The target is a RelA/SpoT domain-containing protein from Pseudomonadota.

Target sequence: MASQDYETEKVAFRDFYDTSWDIMDAARNAFLTLVRSLLATDPAIAGAKVEGRVKEREECLSKFRLKYLTVLESEKTAYSIRDHISDLIGLRIVCFYEDDVERVKALI

Starting binder: MKTLLDRFEESSGEAAAVLARFGISIEDLRELPLELYIENAGDPDPTYRPAPDPDGAPFRRVRR

This is the structural model for those sequences.
């Protein structure tokens, strides 16, 4: 669904988010499990920590407003907020050693 | 990202079991936007900070 009305698109996004919350939370857990399993195959980086989160609904809207809204309104293009949120699920891998960052990037 | 999912399909015999455990499909994962952040905590750096999420609540903030 898409329109040029920000209030309409906020309602649509909130409905999408609230309807999808359970599946997003399940996806967060699945990705955490899979990434931890993948990292465990390389014992040189077994000390890395993995965190995951579902981005909070109102934070998604705040990001959209800050980064995209003014441009989209100026272009007078119909839009959907959900199409502009690239990080509904965020995973973070924190490496203990600096050299491990590139090693993790190659593994992932 | 589909590259990450492709890696799990190729390298992990447990991927199907994990997905079943959480009641979701591989297609569910492909449709959900995900960003991955890879950071270094720094052994000698007591002021470590997570990579910023410019619009949102970051995962964690490390005290200075």

Every structure here, and every gain, loss or tie in binding, is computed rather than measured.

## Round 1: I24V+E39V+R49D+P52F

In the starting binder, our first baseline, I24 rests on target A26 and A27, and strand residue E39 forms a salt bridge with target R92. Binder loop residues R49 and P52 make no lasting contact.

When these swaps are introduced, the predicted complex is tighter, and this becomes the baseline. V39 gives up the salt bridge but keeps its backbone hydrogen bonds and meets target V94. F52 lies across target E51, G52, R53, G90 and R92. The added nonpolar contact may outweigh the lost charge pair, though no swap is tested alone.

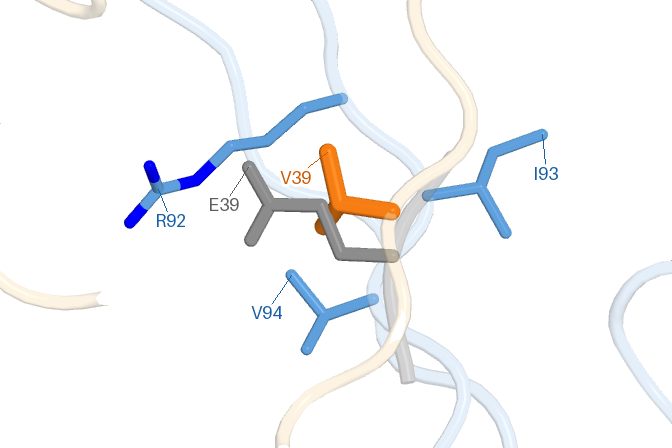
E39V beside target R92, I93 and V94, with the old side chain gray, the new one orange and target residues blue. Here and below, any dashes link polar atoms that lie close in one sampled model; the discussion ignores those that don't recur across predictions.

## Round 2: L36Y+R64M

Binder L36, on the strand, sits against target L91 and I93. R64 has no regular partner.

Due to these swaps, the modelled interaction is undermined, so the baseline stays. Y36 trades target I93 for I108, while M64 remains unengaged. A large ring with a hydroxyl may fit this aliphatic patch less well than leucine.

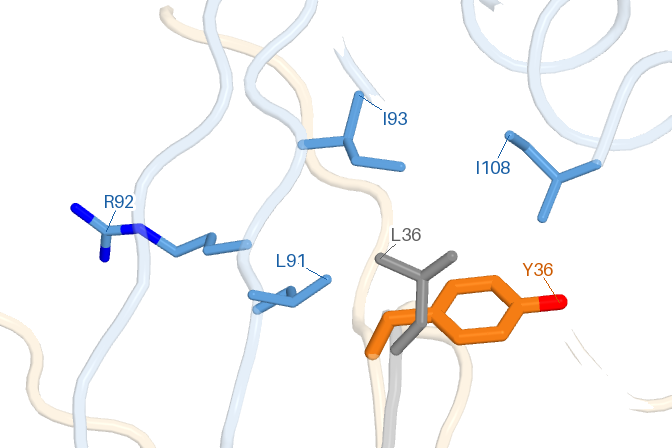
L36Y with target L91, R92, I93 and I108.

## Round 3: R7K+L34E+R60L

Binder R7, in the first helix, hydrogen-bonds to the backbone of target L107 and I108. L34 nestles among target F31, I89 and L91, and R60 grazes target K105.

This variant's predicted grip is looser than the baseline's. K7 preserves both bonds and L60 stays peripheral, but E34 loses target L91 and a backbone bond to target S86. Burying a carboxylate among hydrophobic side chains is the likely cost.

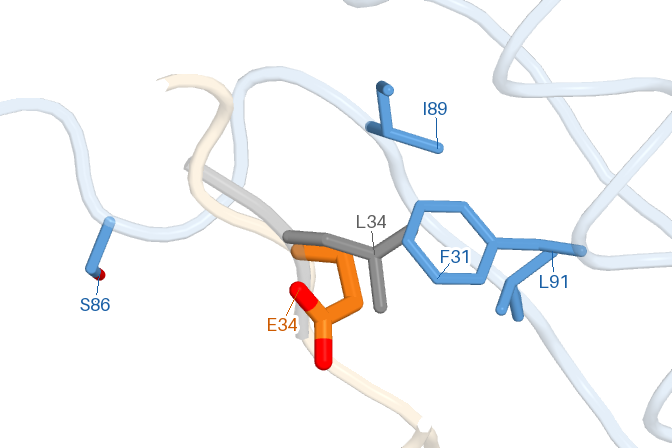
L34E with target F31, S86, I89 and L91.

## Round 4: L5P+Y48F

Binder L5 touches target F31 from the first helix, while loop residue Y48 only brushes target R92.

With this pair introduced, the computed complex is tighter, giving a new baseline. P5 lets go of the target, but F48 settles onto target E51, G52, R53, G90 and R92, the patch binder F52 reached earlier. Losing the hydroxyl may let the ring lie closer there.

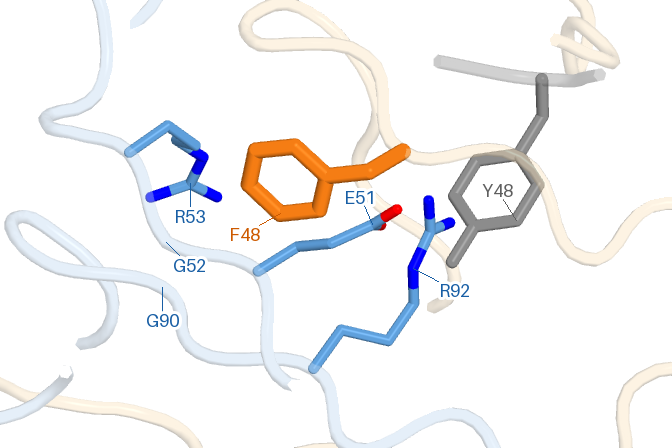
Y48F with target E51, G52, R53, G90 and R92, the old binder overlaid on the new pose.

## Round 5: L29A+E35N+P46W

Binder L29 covers target A27 and F31. E35 hydrogen-bonds to target S86, close to the like-charged target D87, and the backbone of binder P46 bonds to target R92.

These swaps greatly undermine the predicted interaction and are dropped. A29 no longer reaches target A27, N35 loses the S86 bond, and W46 detaches. Removing a possible charge repulsion apparently cannot make up for these losses.

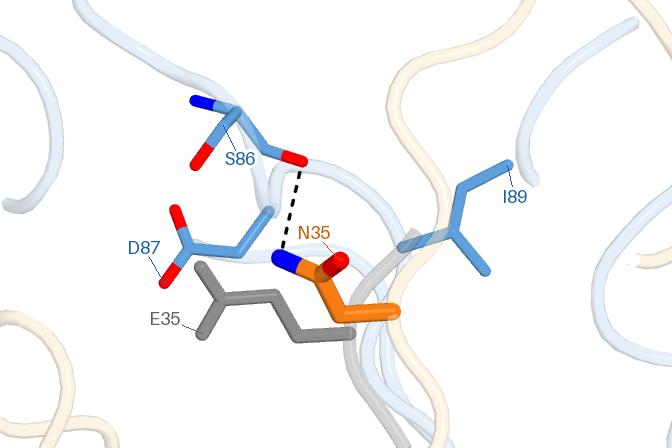
E35N with target S86, D87 and I89.

## Round 6: F22I+V39W

Binder F22, in the second helix, lies on target N29 and A30. V39 contacts target R92 and V94.

The variant's modelled grip is far looser than the baseline's. The binder shifts, and I22 meets target A26 instead. W39 keeps valine's partners, but binder F8 and V18 lose hydrophobic contacts. Either tryptophan's bulk or the missing ring at 22 could cause the movement.

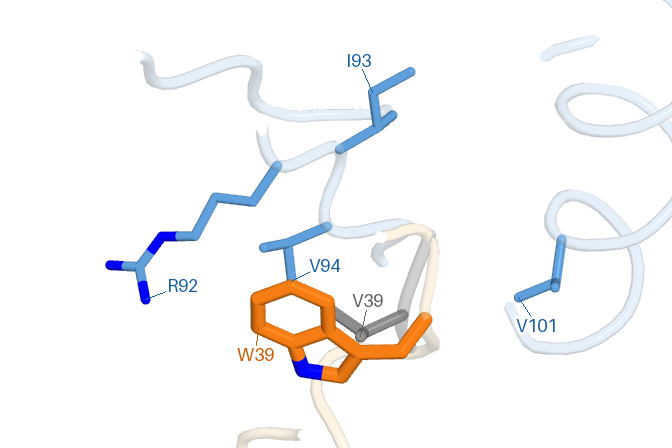
V39W with target R92, I93, V94 and V101.

## Round 7: L4R+R7K+E35Q+L36G

Binder L4 leans on target F31, V35 and I108, and R7 bonds to the backbone of target L107. E35 and L36 hold the strand against target S86, L91 and I93.

When all four are introduced, the predicted complex is much weaker, and the baseline stands. No reliable pose emerges, so new contacts cannot be read. Plausibly, arginine disrupts one hydrophobic anchor while glycine removes another and loosens the strand.

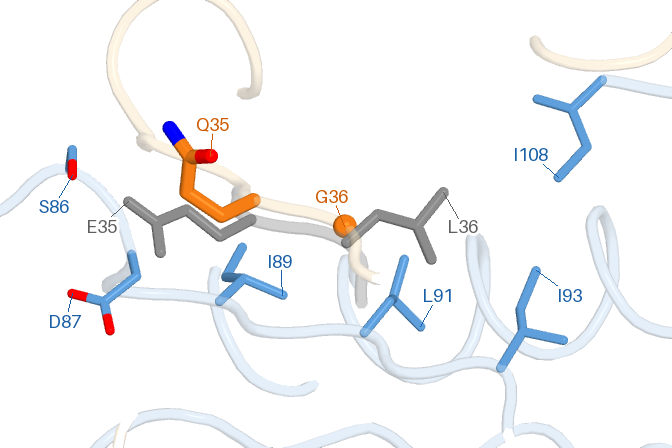
E35Q+L36G with target S86, D87, I89, L91 and I93.

## Round 8: L4Y+L19M+V24A+E35P

Binder L4 occupies that same hydrophobic patch, L19 skims target A30 and L34, and V24 touches target I23 and A26. E35's backbone pairs with target I89 and L91.

Due to these swaps, the computed interaction is severely undermined, and they are discarded. The binder's placement is again uncertain. Proline lacks the amide hydrogen used in strand pairing, making E35P a reasonable suspect.

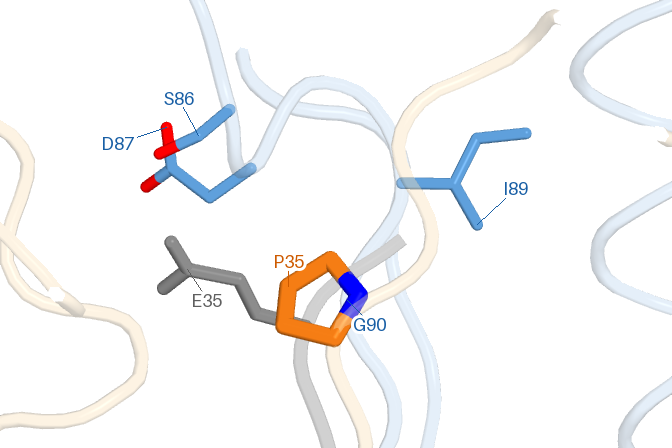
E35P with target S86, D87, I89 and G90.

## Round 9: S11R+F22Y+L32M

Binder S11 lies at the fringe of target L38, F22 rests on target N29 and A30, and loop residue L32 contacts target M24 and I89.

This variant's predicted grip is tighter than before, and it becomes the baseline. R11 hydrogen-bonds to both the side chain and backbone of target S37. Y22 adds a bond to target T33, and flexible M32 also reaches target A27. All three extend the contact with the target's helix and may share the benefit.

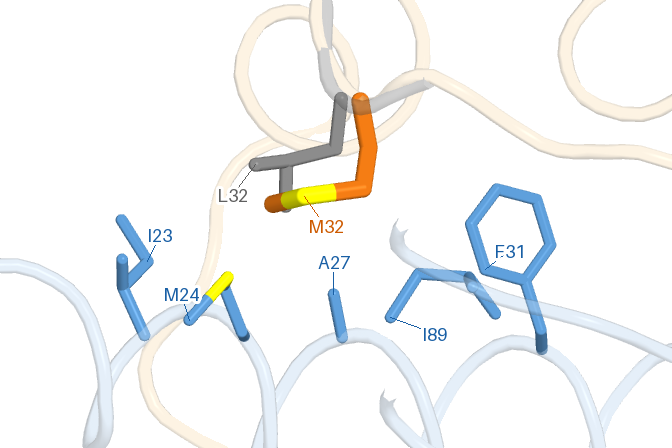
L32M with target I23, M24, A27, F31 and I89.

## Round 10: S12A+Y37P

Binder S12 has no consistent contact. Y37 lies on target R92 and pairs its backbone with target L91 and I93.

With both swaps introduced, the modelled complex is weaker, so neither is kept. A12 stays clear of the target. P37 still touches target R92 but loses the L91 bond, probably because proline cannot donate it.

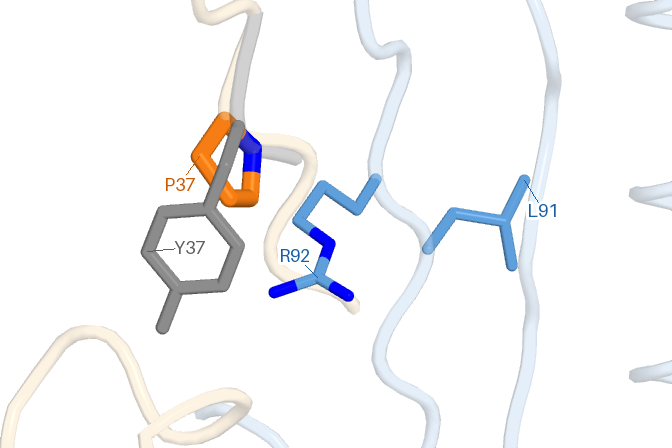
Y37P with target L91 and R92.

## Round 11: A15Q+M32Y

Binder A15 just reaches target L34, while M32 fits among target M24, A27 and I89.

This pair undermines the predicted interaction, leaving the baseline unchanged. Q15 presses on target L34. Y32 leaves target A27 and I89 for F16, S20 and I23, and binder L4, F8 and R11 each lose a contact. The rigid ring may not fit where methionine does.

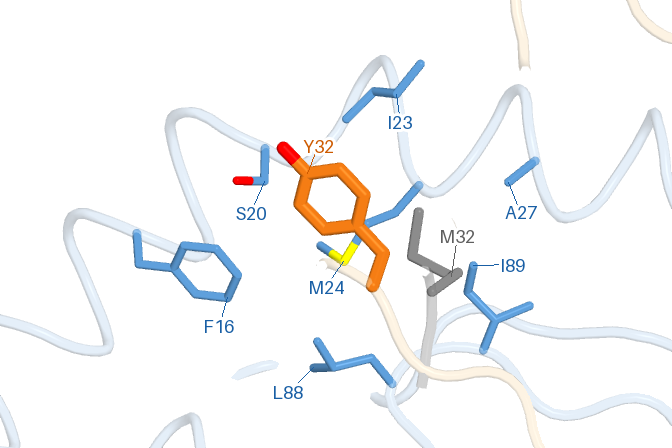
M32Y with target F16, S20, I23, M24, A27 and I89.

## Round 12: S25T+N40S+D45P

Binder N40, at the strand's end, bonds to the backbone of target C95 and touches target E98. Loop residues S25 and D45 stay off the target.

The variant's computed grip is about the same as before, and the baseline is retained. T25 and P45 remain unengaged. S40 keeps the E98 contact without the hydrogen bond, suggesting that bond contributes little.

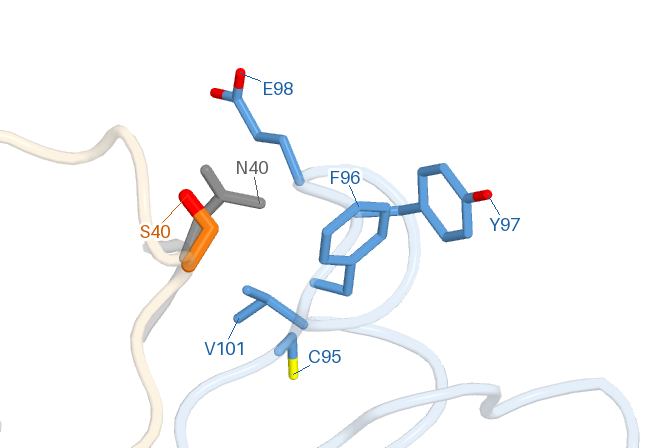
N40S with target C95, F96, Y97, E98 and V101.

## Round 13: R7E+R11A+A41I

Binder R7 and R11 bond to target L107 and S37, respectively. A41 pairs with target C95 and touches target F96.

When this trio is introduced, the predicted complex is weaker, and the baseline holds. I41 gains target V94, but E7 and A11 lose the arginines' hydrogen bonds. That loss is the likelier cause, since neither replacement side chain can donate to a backbone carbonyl.

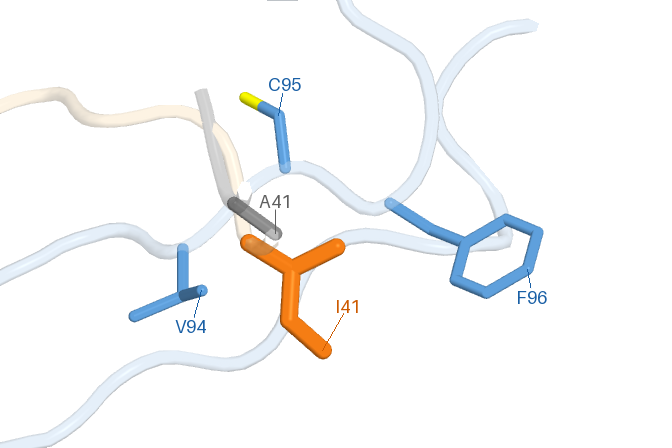
A41I with target V94, C95 and F96.

## Round 14: E14D+A51G

Binder E14, in the second helix, hydrogen-bonds to target S37, and loop residue A51 sits against target E59.

Due to these swaps, the modelled interaction is undermined, so they are set aside. D14 loses contact, presumably being one methylene too short, and binder R11 loses its bond to the S37 backbone. G51, without a methyl group, scarcely meets target E59.

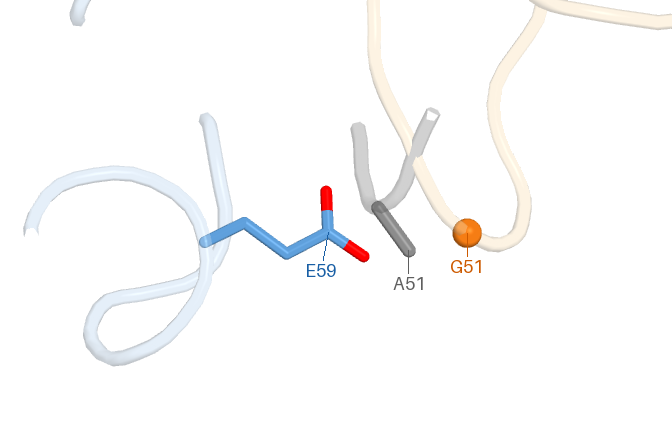
A51G with target E59, the old binder overlaid on the new pose.

## Round 15: E14D+R61Y

Binder E14 again starts bonded to target S37, while R61 sits near the like-charged target K105.

The variant's predicted grip is looser than the baseline's. Y61 removes the charge pairing but finds no partner. D14 again misses target S37, and binder F8 slips off target F31 and V35. Two weaker variants now implicate E14D, although neither isolates it.

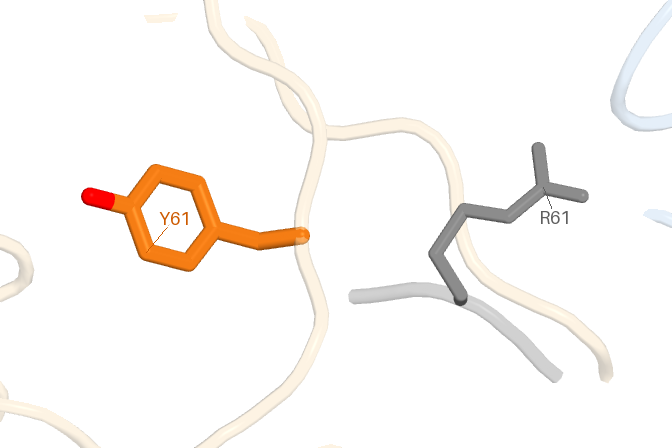
R61Y, with the old binder overlaid on the new pose and no target residue near enough to draw.

## Round 16: F8I+S12A+Y37P

Binder F8 spans target F31, L34 and V35. S12 is unengaged, and Y37 pairs with target L91 and I93.

With these swaps introduced, the computed complex is weaker, and the baseline remains. The smaller I8 misses target V35, and P37 again breaks the L91 bond. Because S12A+Y37P is predicted to weaken binding by itself, F8I's share is unclear.

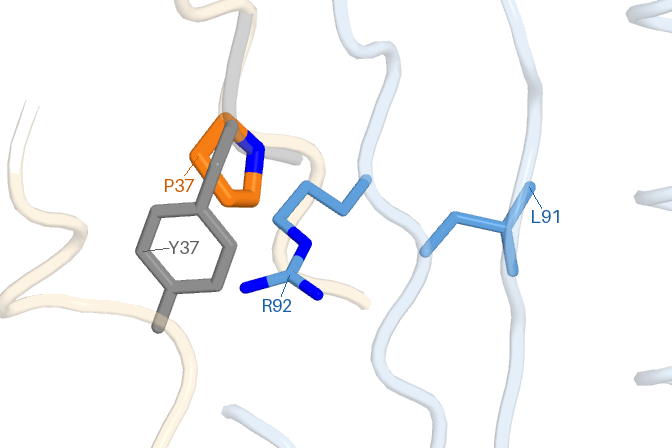
Y37P with target L91 and R92.

## Round 17: N40S+A41E+V62L

Binder N40 and A41 both bond to the backbone of target C95, while V62 makes no persistent contact.

These swaps leave the predicted interaction essentially undisturbed and are not carried forward. S40 again loses its bond, E41 adds a salt bridge to target K49, and L62 stays unengaged. Polar contacts at this edge may be worth little, or the changes may cancel.

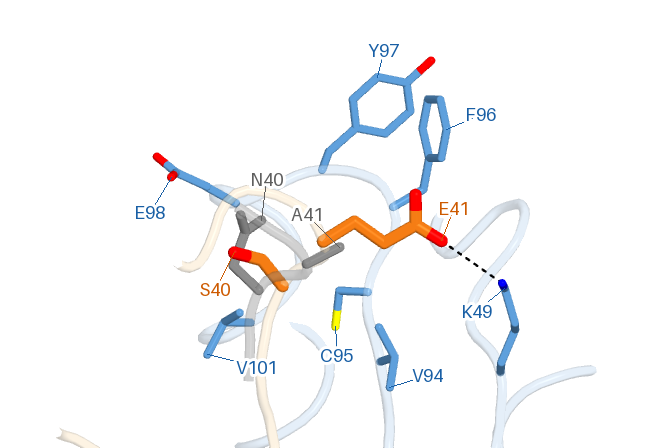
N40S+A41E with target K49, C95, F96 and E98.

## What the target wants

The best design is the round 9 baseline, I24V+E39V+R49D+P52F+L5P+Y48F+S11R+F22Y+L32M. It has a confidently modelled interface and is predicted to bind far better than the start.

Final binder: MKTLPDRFEERSGEAAAVLARYGVSIEDLREMPLELYIVNAGDPDPTFDPAFDPDGAPFRRVRR

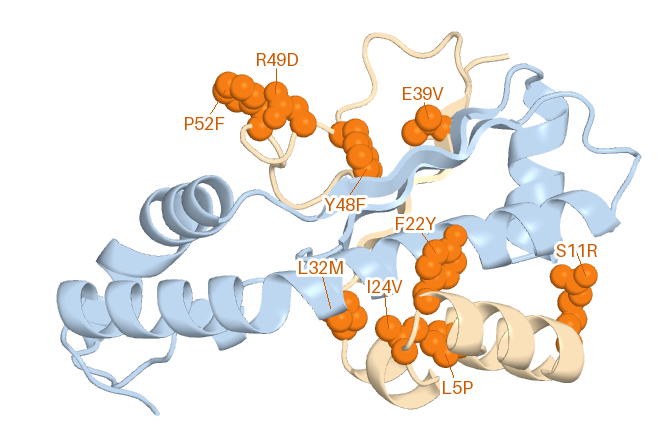
The final complex, with the target pale blue, the binder pale orange and side chains that differ from the start as orange spheres.

The predictions favor an unbroken binder strand paired with target I89 through C95, carrying leucines at 34 and 36, glutamate at 35 and a compact valine at 39. Against the target's helix, they favor hydrophobic binder L4, F8, L29 and M32. Around these, binder R7, R11, E14 and Y22 supply side chains long enough to hydrogen-bond to target L107, S37 and T33. Phenylalanine at binder position 48 covers the patch around target G90 and R92, while positions 25, 40, 45 and 62 appear tolerant.

The predictions disfavor proline at binder positions 35 and 37, charge at 4 or 34, large rings at 32, 36 or 39, and shortening the hydrogen-bonding side chains on the helical face. Since every round combines swaps, each single-position preference remains an inference.